The target is a NifU family protein from Nannocystaceae, possibly a single domain of it. Its binding site spans helices, strands and loops, mixing charged and polar side chains with hydrophobic ones.

Target sequence: MLDGEALIERVREVLAECRPMIQQDGGDLHLLDIKDDIVHVALSGNCIGCPSSQATLKQGIEKRLRLRIPQIKGVASPQLQ

Starting antibody Fv: VH: QVQLVQSGAEVKKPGASVKVSCKASGYTSTDYVIHWVRQAPGQGLEWIGKILFDTGVAHFNQKFEDRATLTVDRSTSTVYMELSSLRSEDTAVYYCAKEYEGAMGYWGQGTTVTVSS VL: DIQMTQSPSSLSASVGDRVTITCRTSGNIYYVLAWYQQKPGKAPKLLIYNAKRLADAVPSRFSGSGSGTDYTLTISSLQPEDFATYYCQHYYSKPPTFGGGTKVEIK

A model of the two together, with the target as the first chain:
């Protein structure tokens, strides 16, 4: 089980795999915080124009994180709460 | 360790163009995002645009979109910013910066561009 | 465009003082904000990204906080090397924009 900086770094690595496709389209993905094994992210740029696309992207990020880091309980975004 | 070295100062007349280079060194990764920002004398900072180093895809501040061009030379690890139809209000220090987590994490030393009659 | 309003525009402080700089945005930027330090004749230096995350090699006396449209940079105990101009910047939407700056001067 990872904690502290080790967990942050592992999550950052997995999120880095997601960012190129988002950045190609003029968007981006930002790691805000990890609290109680929930990863908090924000989307920026072109991604912010459509809430349903944001929700779909968030769900895809969550699936990837939970696959790669099984201790992750979910992904949250202040834009979709 | 990433370092960004920019080309030297330029003096231009109104209506001319300027091309500023920004050479990345100290690391071999090609997945950089390079931003361009300017700062007029005694003023704040203004974003011009960014370019994805590995694909050459660029995004611009609409204010500059018709005058600014961003290009990449992968063989020399160099990004170029060209600004055309220069005016006196384009007088500024021009910075390139490598993105880190969406912010501008590593900055070049700046290139002074002076536009005067 | 999202406008960034920084306050104060300048302040005078002594070594050891707690310094607080604020940045107000014209729309919600959901923590997608950075703070930079700039000394005369030098490029800006990243201090804080994503509102509260400390950049590499930045001393822990620097911290960021806030949410929504109101964000704060705090220097807990001002040091001689901290006299500089500070800028906030959002990168939530295109174009990213910067605050007008806060000049921190020695008293």
């Amino acid at each position: 089980m990872l904690d502290g900086e080790a967990l942050i770094e592992r999550v950052r690595e997995v999120l880095a795999e997601c960012r190129p496709m988002i950045q190609q389209d003029g968007g981006d993905l930002h790691l805000l915080d990890i609290k109680d094994d929930i990863v908090h992210v924000a989307l920026s740029g072109n991604c912010i124009g459509c809430p349903s696309s944001q929700a779909t992207l968030k769900q895809g990020i969550e699936k990837r994180l939970r696959l790669r880091i099984p201790q992750i309980k979910g992904v949250a975004s202040p834009q979709l709460q | 360790q990433v370092q960004l070295v920019q080309s030297g100062a330029e003096v231009k007349k109104p209506g001319a163009s300027v091309k500023v280079s920004c050479k990345a060194s100290g690391y071999t990764s090609t997945d950089y995002v390079i931003h361009w920002v300017r700062q007029a004398p005694g003023q704040g900072l203004e974003w011009i645009g960014k370019i994805l180093f590995d694909t050459g895809v660029a995004h611009f501040n609409q204010k500059f979109e018709d005058r600014a061009t961003l290009t990449v030379d992968r063989s020399t690890s160099t990004v170029y910013m060209e600004l055309s139809s220069l005016r006196s209000e384009d007088t500024a220090v021009y910075y390139c910066a490598k993105e880190y987590e969406g912010a501008m994490g590593y900055w070049g030393q700046g290139t002074t561009v002076t536009v005067s009659s | 465009d999202i406008q960034m309003t920084q306050s104060p525009s300048s302040l005078s402080a002594s070594v050891g003082d707690r310094v607080t700089i604020t940045c107000r945005t014209s729309g919600n930027i959901y923590y997608v904000l950075a703070w930079y330090q700039q000394k005369p004749g030098k490029a800006p230096k990243l201090l804080i990204y994503n509102a509260k995350r400390l950049a590499d090699a930045v001393p822990s006396r620097f911290s960021g906080s806030g949410s929504g449209t109101d964000y704060t940079l705090t220097i807990s105990s001002l040091q001689p090397e901290d006299f500089a101009t500070y800028y906030c910047q959002h990168y939530y939407s295109k174009p990213p924009t910067f605050g007008g700056g806060t000049k921190v001067e020695i008293k």

Numbering is sequential along each chain, and contact partners are target residues throughout. All structures and binding outcomes are computed estimates that await experimental confirmation.

The first step combines light-chain Y91W and Y92L. Light-chain Tyr91 rests against target His30, while its neighbour Tyr92 touches Ile48 and shares a backbone hydrogen bond with Gly45. According to the prediction, the variant binds worse than the starting design, which remains the current lead. It cannot be placed reliably on the target, so contacts offer no explanation.

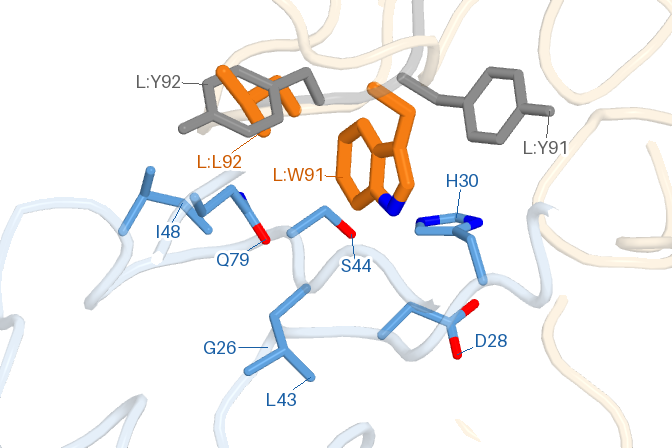
Light-chain Y91W and Y92L near target His30 and Ile48, with old side chains gray, new ones orange and target residues blue. Here and below, any dashes link polar atoms that lie close in one sampled model; the text goes by what most predictions agree on, which may be fewer bonds.

Heavy-chain E101Y replaces a glutamate salt-bridged to Arg12, and light-chain Y30W enlarges a ring lying against Pro78 and Gln79. The predicted result is poorer binding. Both new rings keep the packing, but the salt bridge disappears, suggesting that an aromatic group cannot replace the charge beside Arg12.

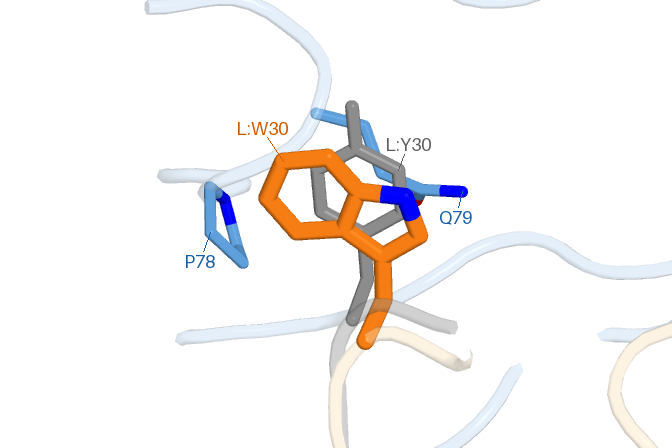
Light-chain Y30W beside target Pro78 and Gln79.

The next step pairs heavy-chain T55S, where threonine grazes Gln24, with light-chain Y31G, where tyrosine covers Leu32 and Pro78. The modelled interaction roughly matches that of the current lead, and neither substitution is kept. Serine still grazes Gln24, while glycine scarcely reaches Leu32. Gains elsewhere may offset the lost packing: light-chain Arg53 leaves Arg12 for a salt bridge with Asp33, and light-chain Tyr92 hydrogen-bonds to Gln79.

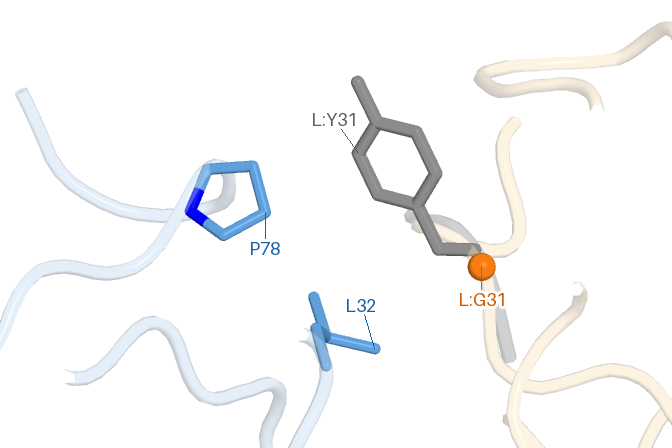
Light-chain Y31G beside target Leu32 and Pro78.

Heavy-chain G102Y comes with light-chain V32N and Y92M. The glycine lightly touches Arg19, Asp28 and His30, the valine meets His30, and the tyrosine contacts Gly45 and Ile48. Predicted engagement of the target wanes. No dependable bound arrangement emerges, leaving the cause unresolved.

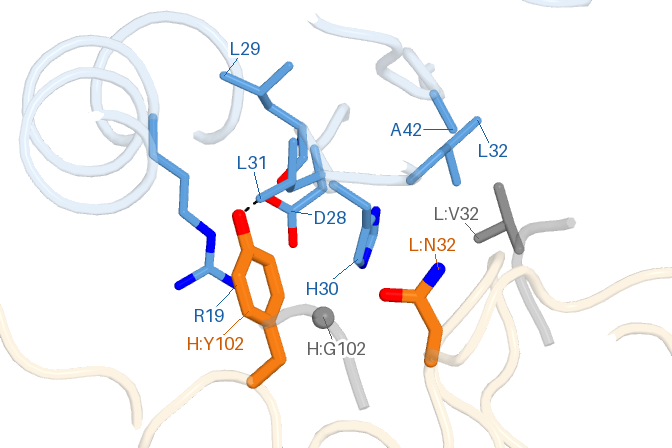
Heavy-chain G102Y and light-chain V32N near target Arg19, Asp28 and His30.

Heavy-chain L52N alters a leucine lying against Gln23 and Gln24, and light-chain K52N a lysine paired with Asp33. The variant is predicted to bind worse than the current lead. The heavy-chain asparagine makes no lasting contact, and the light-chain one only brushes Leu32. Lost packing, the lost salt bridge or both probably account for this.

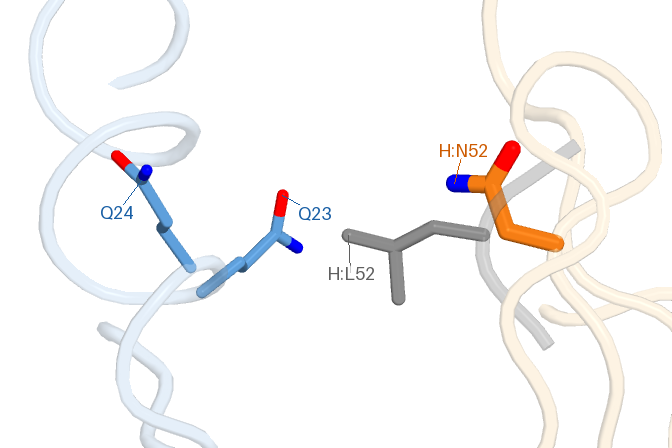
Heavy-chain L52N beside target Gln23 and Gln24.

Heavy-chain E99D and Y100F are then joined by light-chain R53N. The glutamate bridges to Arg19 and hydrogen-bonds to Gln23, but sits near the acidic Asp28. The tyrosine grazes Arg12, and the binder's arginine holds a like charge close to that same residue. The computed outcome is improved binding, and this variant becomes the current lead. Aspartate keeps the Arg19 bridge and stays near Asp28 while losing the Gln23 bond. Phenylalanine has no steady partner, and asparagine brushes Leu31. Relief of repulsion at Arg12 is a plausible reason, although this step does not isolate it.

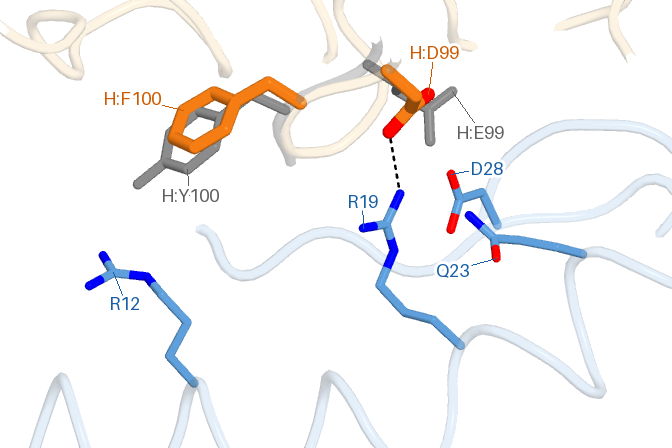
Heavy-chain E99D and Y100F with target Arg12, Arg19, Gln23 and Asp28.

Heavy-chain D31Y and M104A change residues that have no persistent contact with the target. Carrying both, the binder forms a stronger predicted interaction and takes over as the current lead. The tyrosine lies against Pro20 and Gln23 and hydrogen-bonds to the latter, while light-chain Tyr49 regains a hydrogen bond to Arg12. Tyrosine seems suited to this helical patch, offering a ring for proline and a hydroxyl for polar partners. The alanine has no steady contact, but could contribute indirectly.

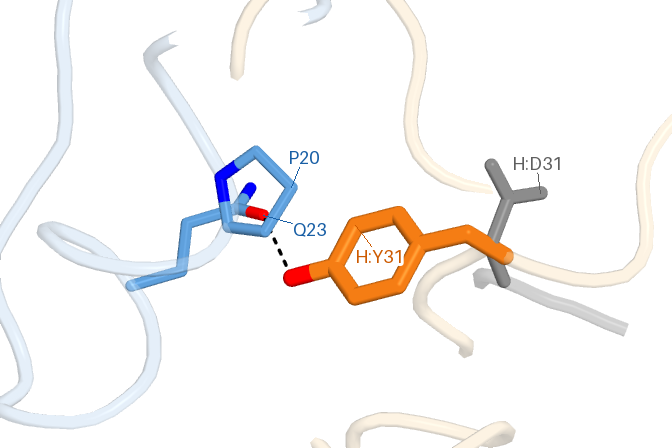
Heavy-chain D31Y beside target Pro20 and Gln23.

Heavy-chain F100Y restores a hydroxyl to a ring that lacks a stable target partner. Modelled engagement is essentially unchanged, and phenylalanine stays. The tyrosine only skims Arg12, which suggests that Y100F contributed little to the earlier gain.

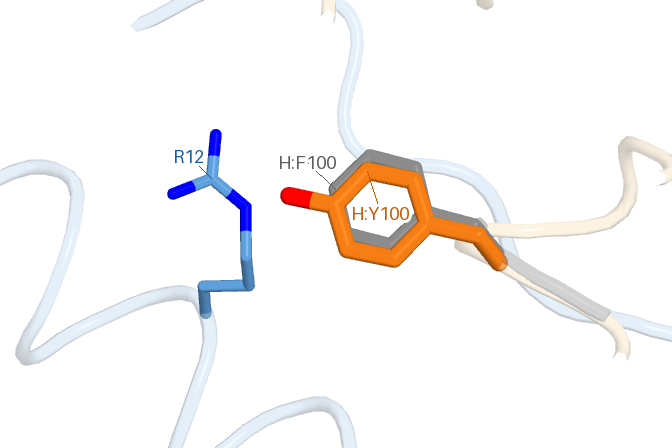
Heavy-chain F100Y near target Arg12.

Heavy-chain L52T, D99E and G102L together alter the leucine on Gln23 and Gln24, the aspartate paired with Arg19, and the glycine near Arg19, Asp28 and His30. According to the prediction, the variant binds far worse than the current lead. Its position on the target is too uncertain to assign contacts. Since the starting design accommodates the glutamate, the other substitutions are likelier causes.

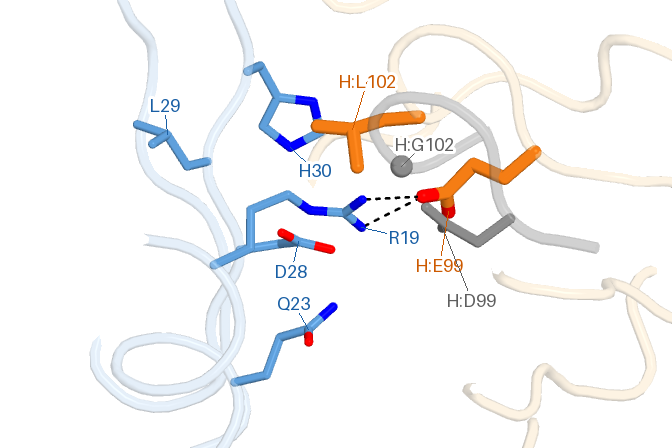
Heavy-chain G102L and D99E near target Arg19, Asp28 and His30.

The following step combines heavy-chain T55M and G102N with light-chain K52L. In the current lead, the threonine hydrogen-bonds to Gln24, the glycine skims Arg19, Asp28 and His30, and the lysine bridges to Asp33. The predicted result is much poorer binding. Methionine settles against Pro20 and Gln24 without the hydrogen bond, and leucine loses Asp33. Asparagine hydrogen-bonds to Arg19, His30 and the Leu29 backbone, but the backbone of heavy-chain Glu101 loses its bond to His30. The new bonds apparently fail to repay those given up.

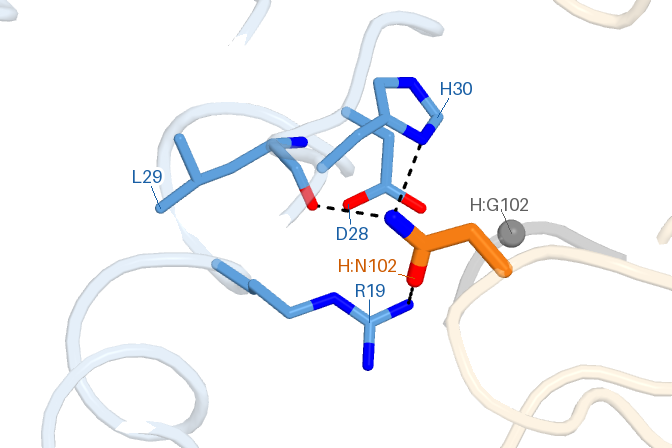
Heavy-chain G102N among target Arg19, Asp28, Leu29 and His30.

Heavy-chain H59N accompanies light-chain V32T and Y92T. The histidine touches Gly26 and bonds to the Gln23 backbone, the valine meets His30, and the tyrosine bonds to Gly45 and Gln79. The modelled interaction is far weaker than that of the current lead. The threonines preserve the His30 packing and the Gly45 backbone bond, but the Gln79 bond goes, asparagine disengages, and heavy-chain Tyr31 stops packing against Gln23. These scattered losses probably add up.

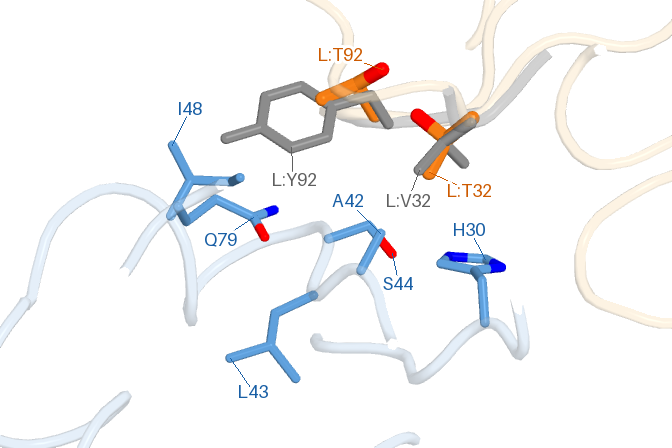
Light-chain V32T and Y92T near target His30, Ile48 and Gln79.

Heavy-chain L52S and D99W, with light-chain K52N, replace the leucine on Gln23 and Gln24 and the salt-bridge partners of Arg19 and Asp33. Predicted engagement falls sharply. Serine and asparagine find no steady partners, and tryptophan hydrogen-bonds to Asp28. Heavy-chain Lys50 gains contact with Gly26, but heavy-chain Tyr31 and His59 lose their bonds to Gln23. Giving up the salt bridges and the hold on Gln23 likely outweighs the gains.

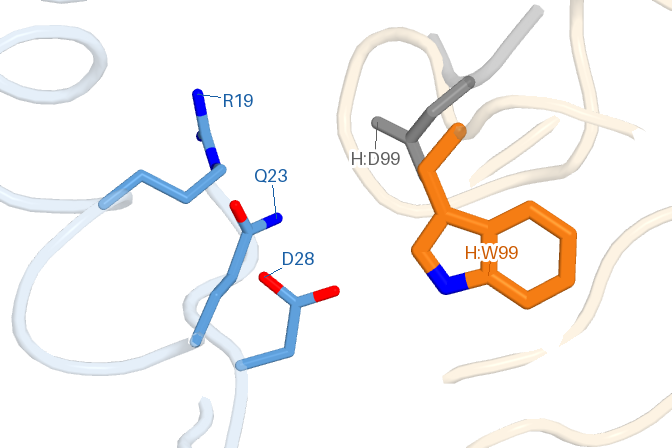
Heavy-chain D99W beside target Arg19, Gln23 and Asp28.

Heavy-chain T55I and G102E revisit the threonine bonded to Gln24 and the glycine facing Arg19, Asp28 and His30. The variant is predicted to bind far worse than the current lead. Isoleucine touches Gln24 without hydrogen bonding. Glutamate packs into the site and bridges to Arg19, yet brings its charge close to Asp28, and the heavy-chain Glu101 backbone again loses His30. Every variant replacing this glycine fares worse, so the loop may have little room for a side chain, although that change is never made alone.

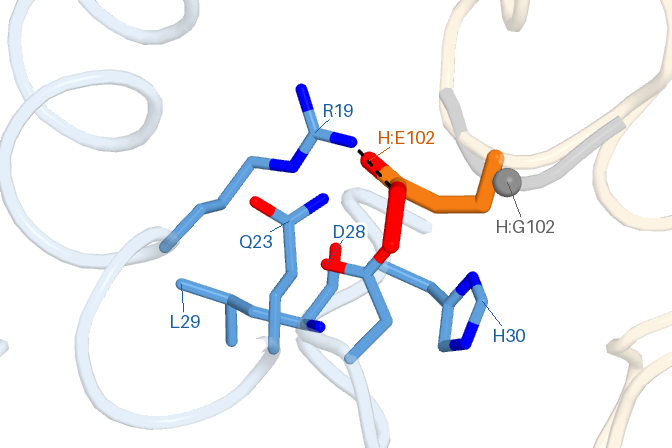
Heavy-chain G102E among target Arg19, Asp28, Leu29 and His30.

Light-chain N53F replaces an asparagine that just reaches Leu31 and Leu32. The computed outcome is improved binding, and the substitution enters the current lead. The ring now lies against both leucines, although heavy-chain Tyr31 loses its packing on Gln23 and light-chain Tyr31 its packing on Pro78. Covering this hydrophobic stretch of strand probably supplies the gain.

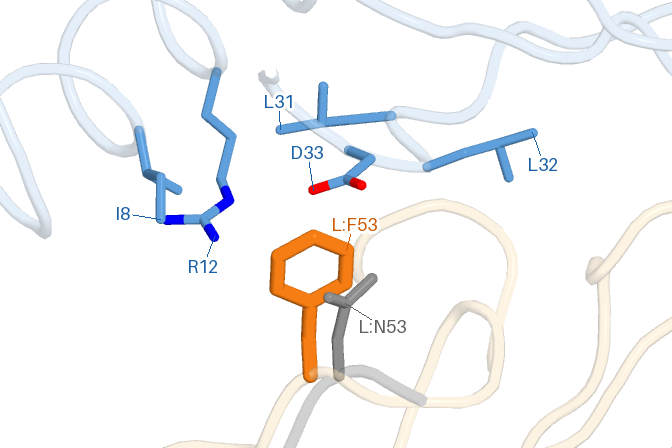
Light-chain N53F near target Arg12, Leu31 and Leu32.

Light-chain V32L lengthens the side chain resting on His30. With it, the binder forms a weaker predicted interaction than the current lead. Leucine retains His30 and adds Ala42, but light-chain Tyr92 loses its hydrogen bond to Gln79. Valine may offer a fit of shape and hydrophobicity that leucine, like the polar replacements before it, does not reproduce.

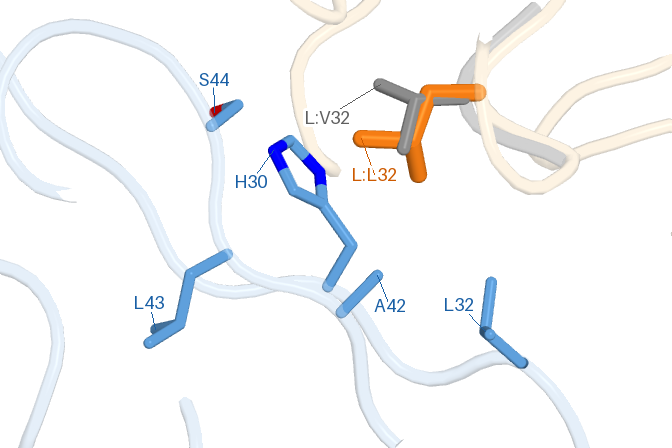
Light-chain V32L beside target His30 and Ala42.

The best design overall carries heavy-chain D31Y, E99D, Y100F and M104A with light-chain N53F. Its interface is modelled with confidence, and it is predicted to bind far better than the starting design.

Final sequence: VH: QVQLVQSGAEVKKPGASVKVSCKASGYTSTYYVIHWVRQAPGQGLEWIGKILFDTGVAHFNQKFEDRATLTVDRSTSTVYMELSSLRSEDTAVYYCAKDFEGAAGYWGQGTTVTVSS VL: DIQMTQSPSSLSASVGDRVTITCRTSGNIYYVLAWYQQKPGKAPKLLIYNAKFLADAVPSRFSGSGSGTDYTLTISSLQPEDFATYYCQHYYSKPPTFGGGTKVEIK

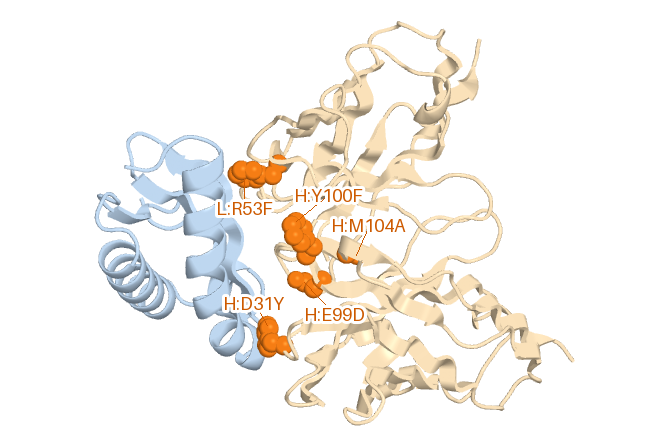
The final complex, with the target pale blue, the binder pale orange and side chains that differ from the start as orange spheres.

Along the target's helices, the predictions favor a heavy chain with Tyr31 against Pro20 and Gln23, hydrophobic Leu52 across Gln23 and Gln24, and hydrogen-bonding side chains at positions 55 and 59. They also favor acidic heavy-chain residues at 99 and 101, facing Arg19 and Arg12, and glycine at 102, while position 100 accepts phenylalanine or tyrosine. Along the strands, they favor light-chain Phe53 on Leu31 and Leu32, light-chain Lys52 opposite Asp33, and light-chain Val32 and Tyr91 against His30, with light-chain Tyr92 reaching Gly45 and Gln79.

The changes to avoid, mostly inferred from combined substitutions, are adding a side chain at heavy-chain 102, putting small polar residues at heavy-chain 52, enlarging light-chain 32, removing the salt bridges and, probably, placing positive charge near Arg12. In these predictions, extra contacts seldom help when they cost existing hydrogen bonds.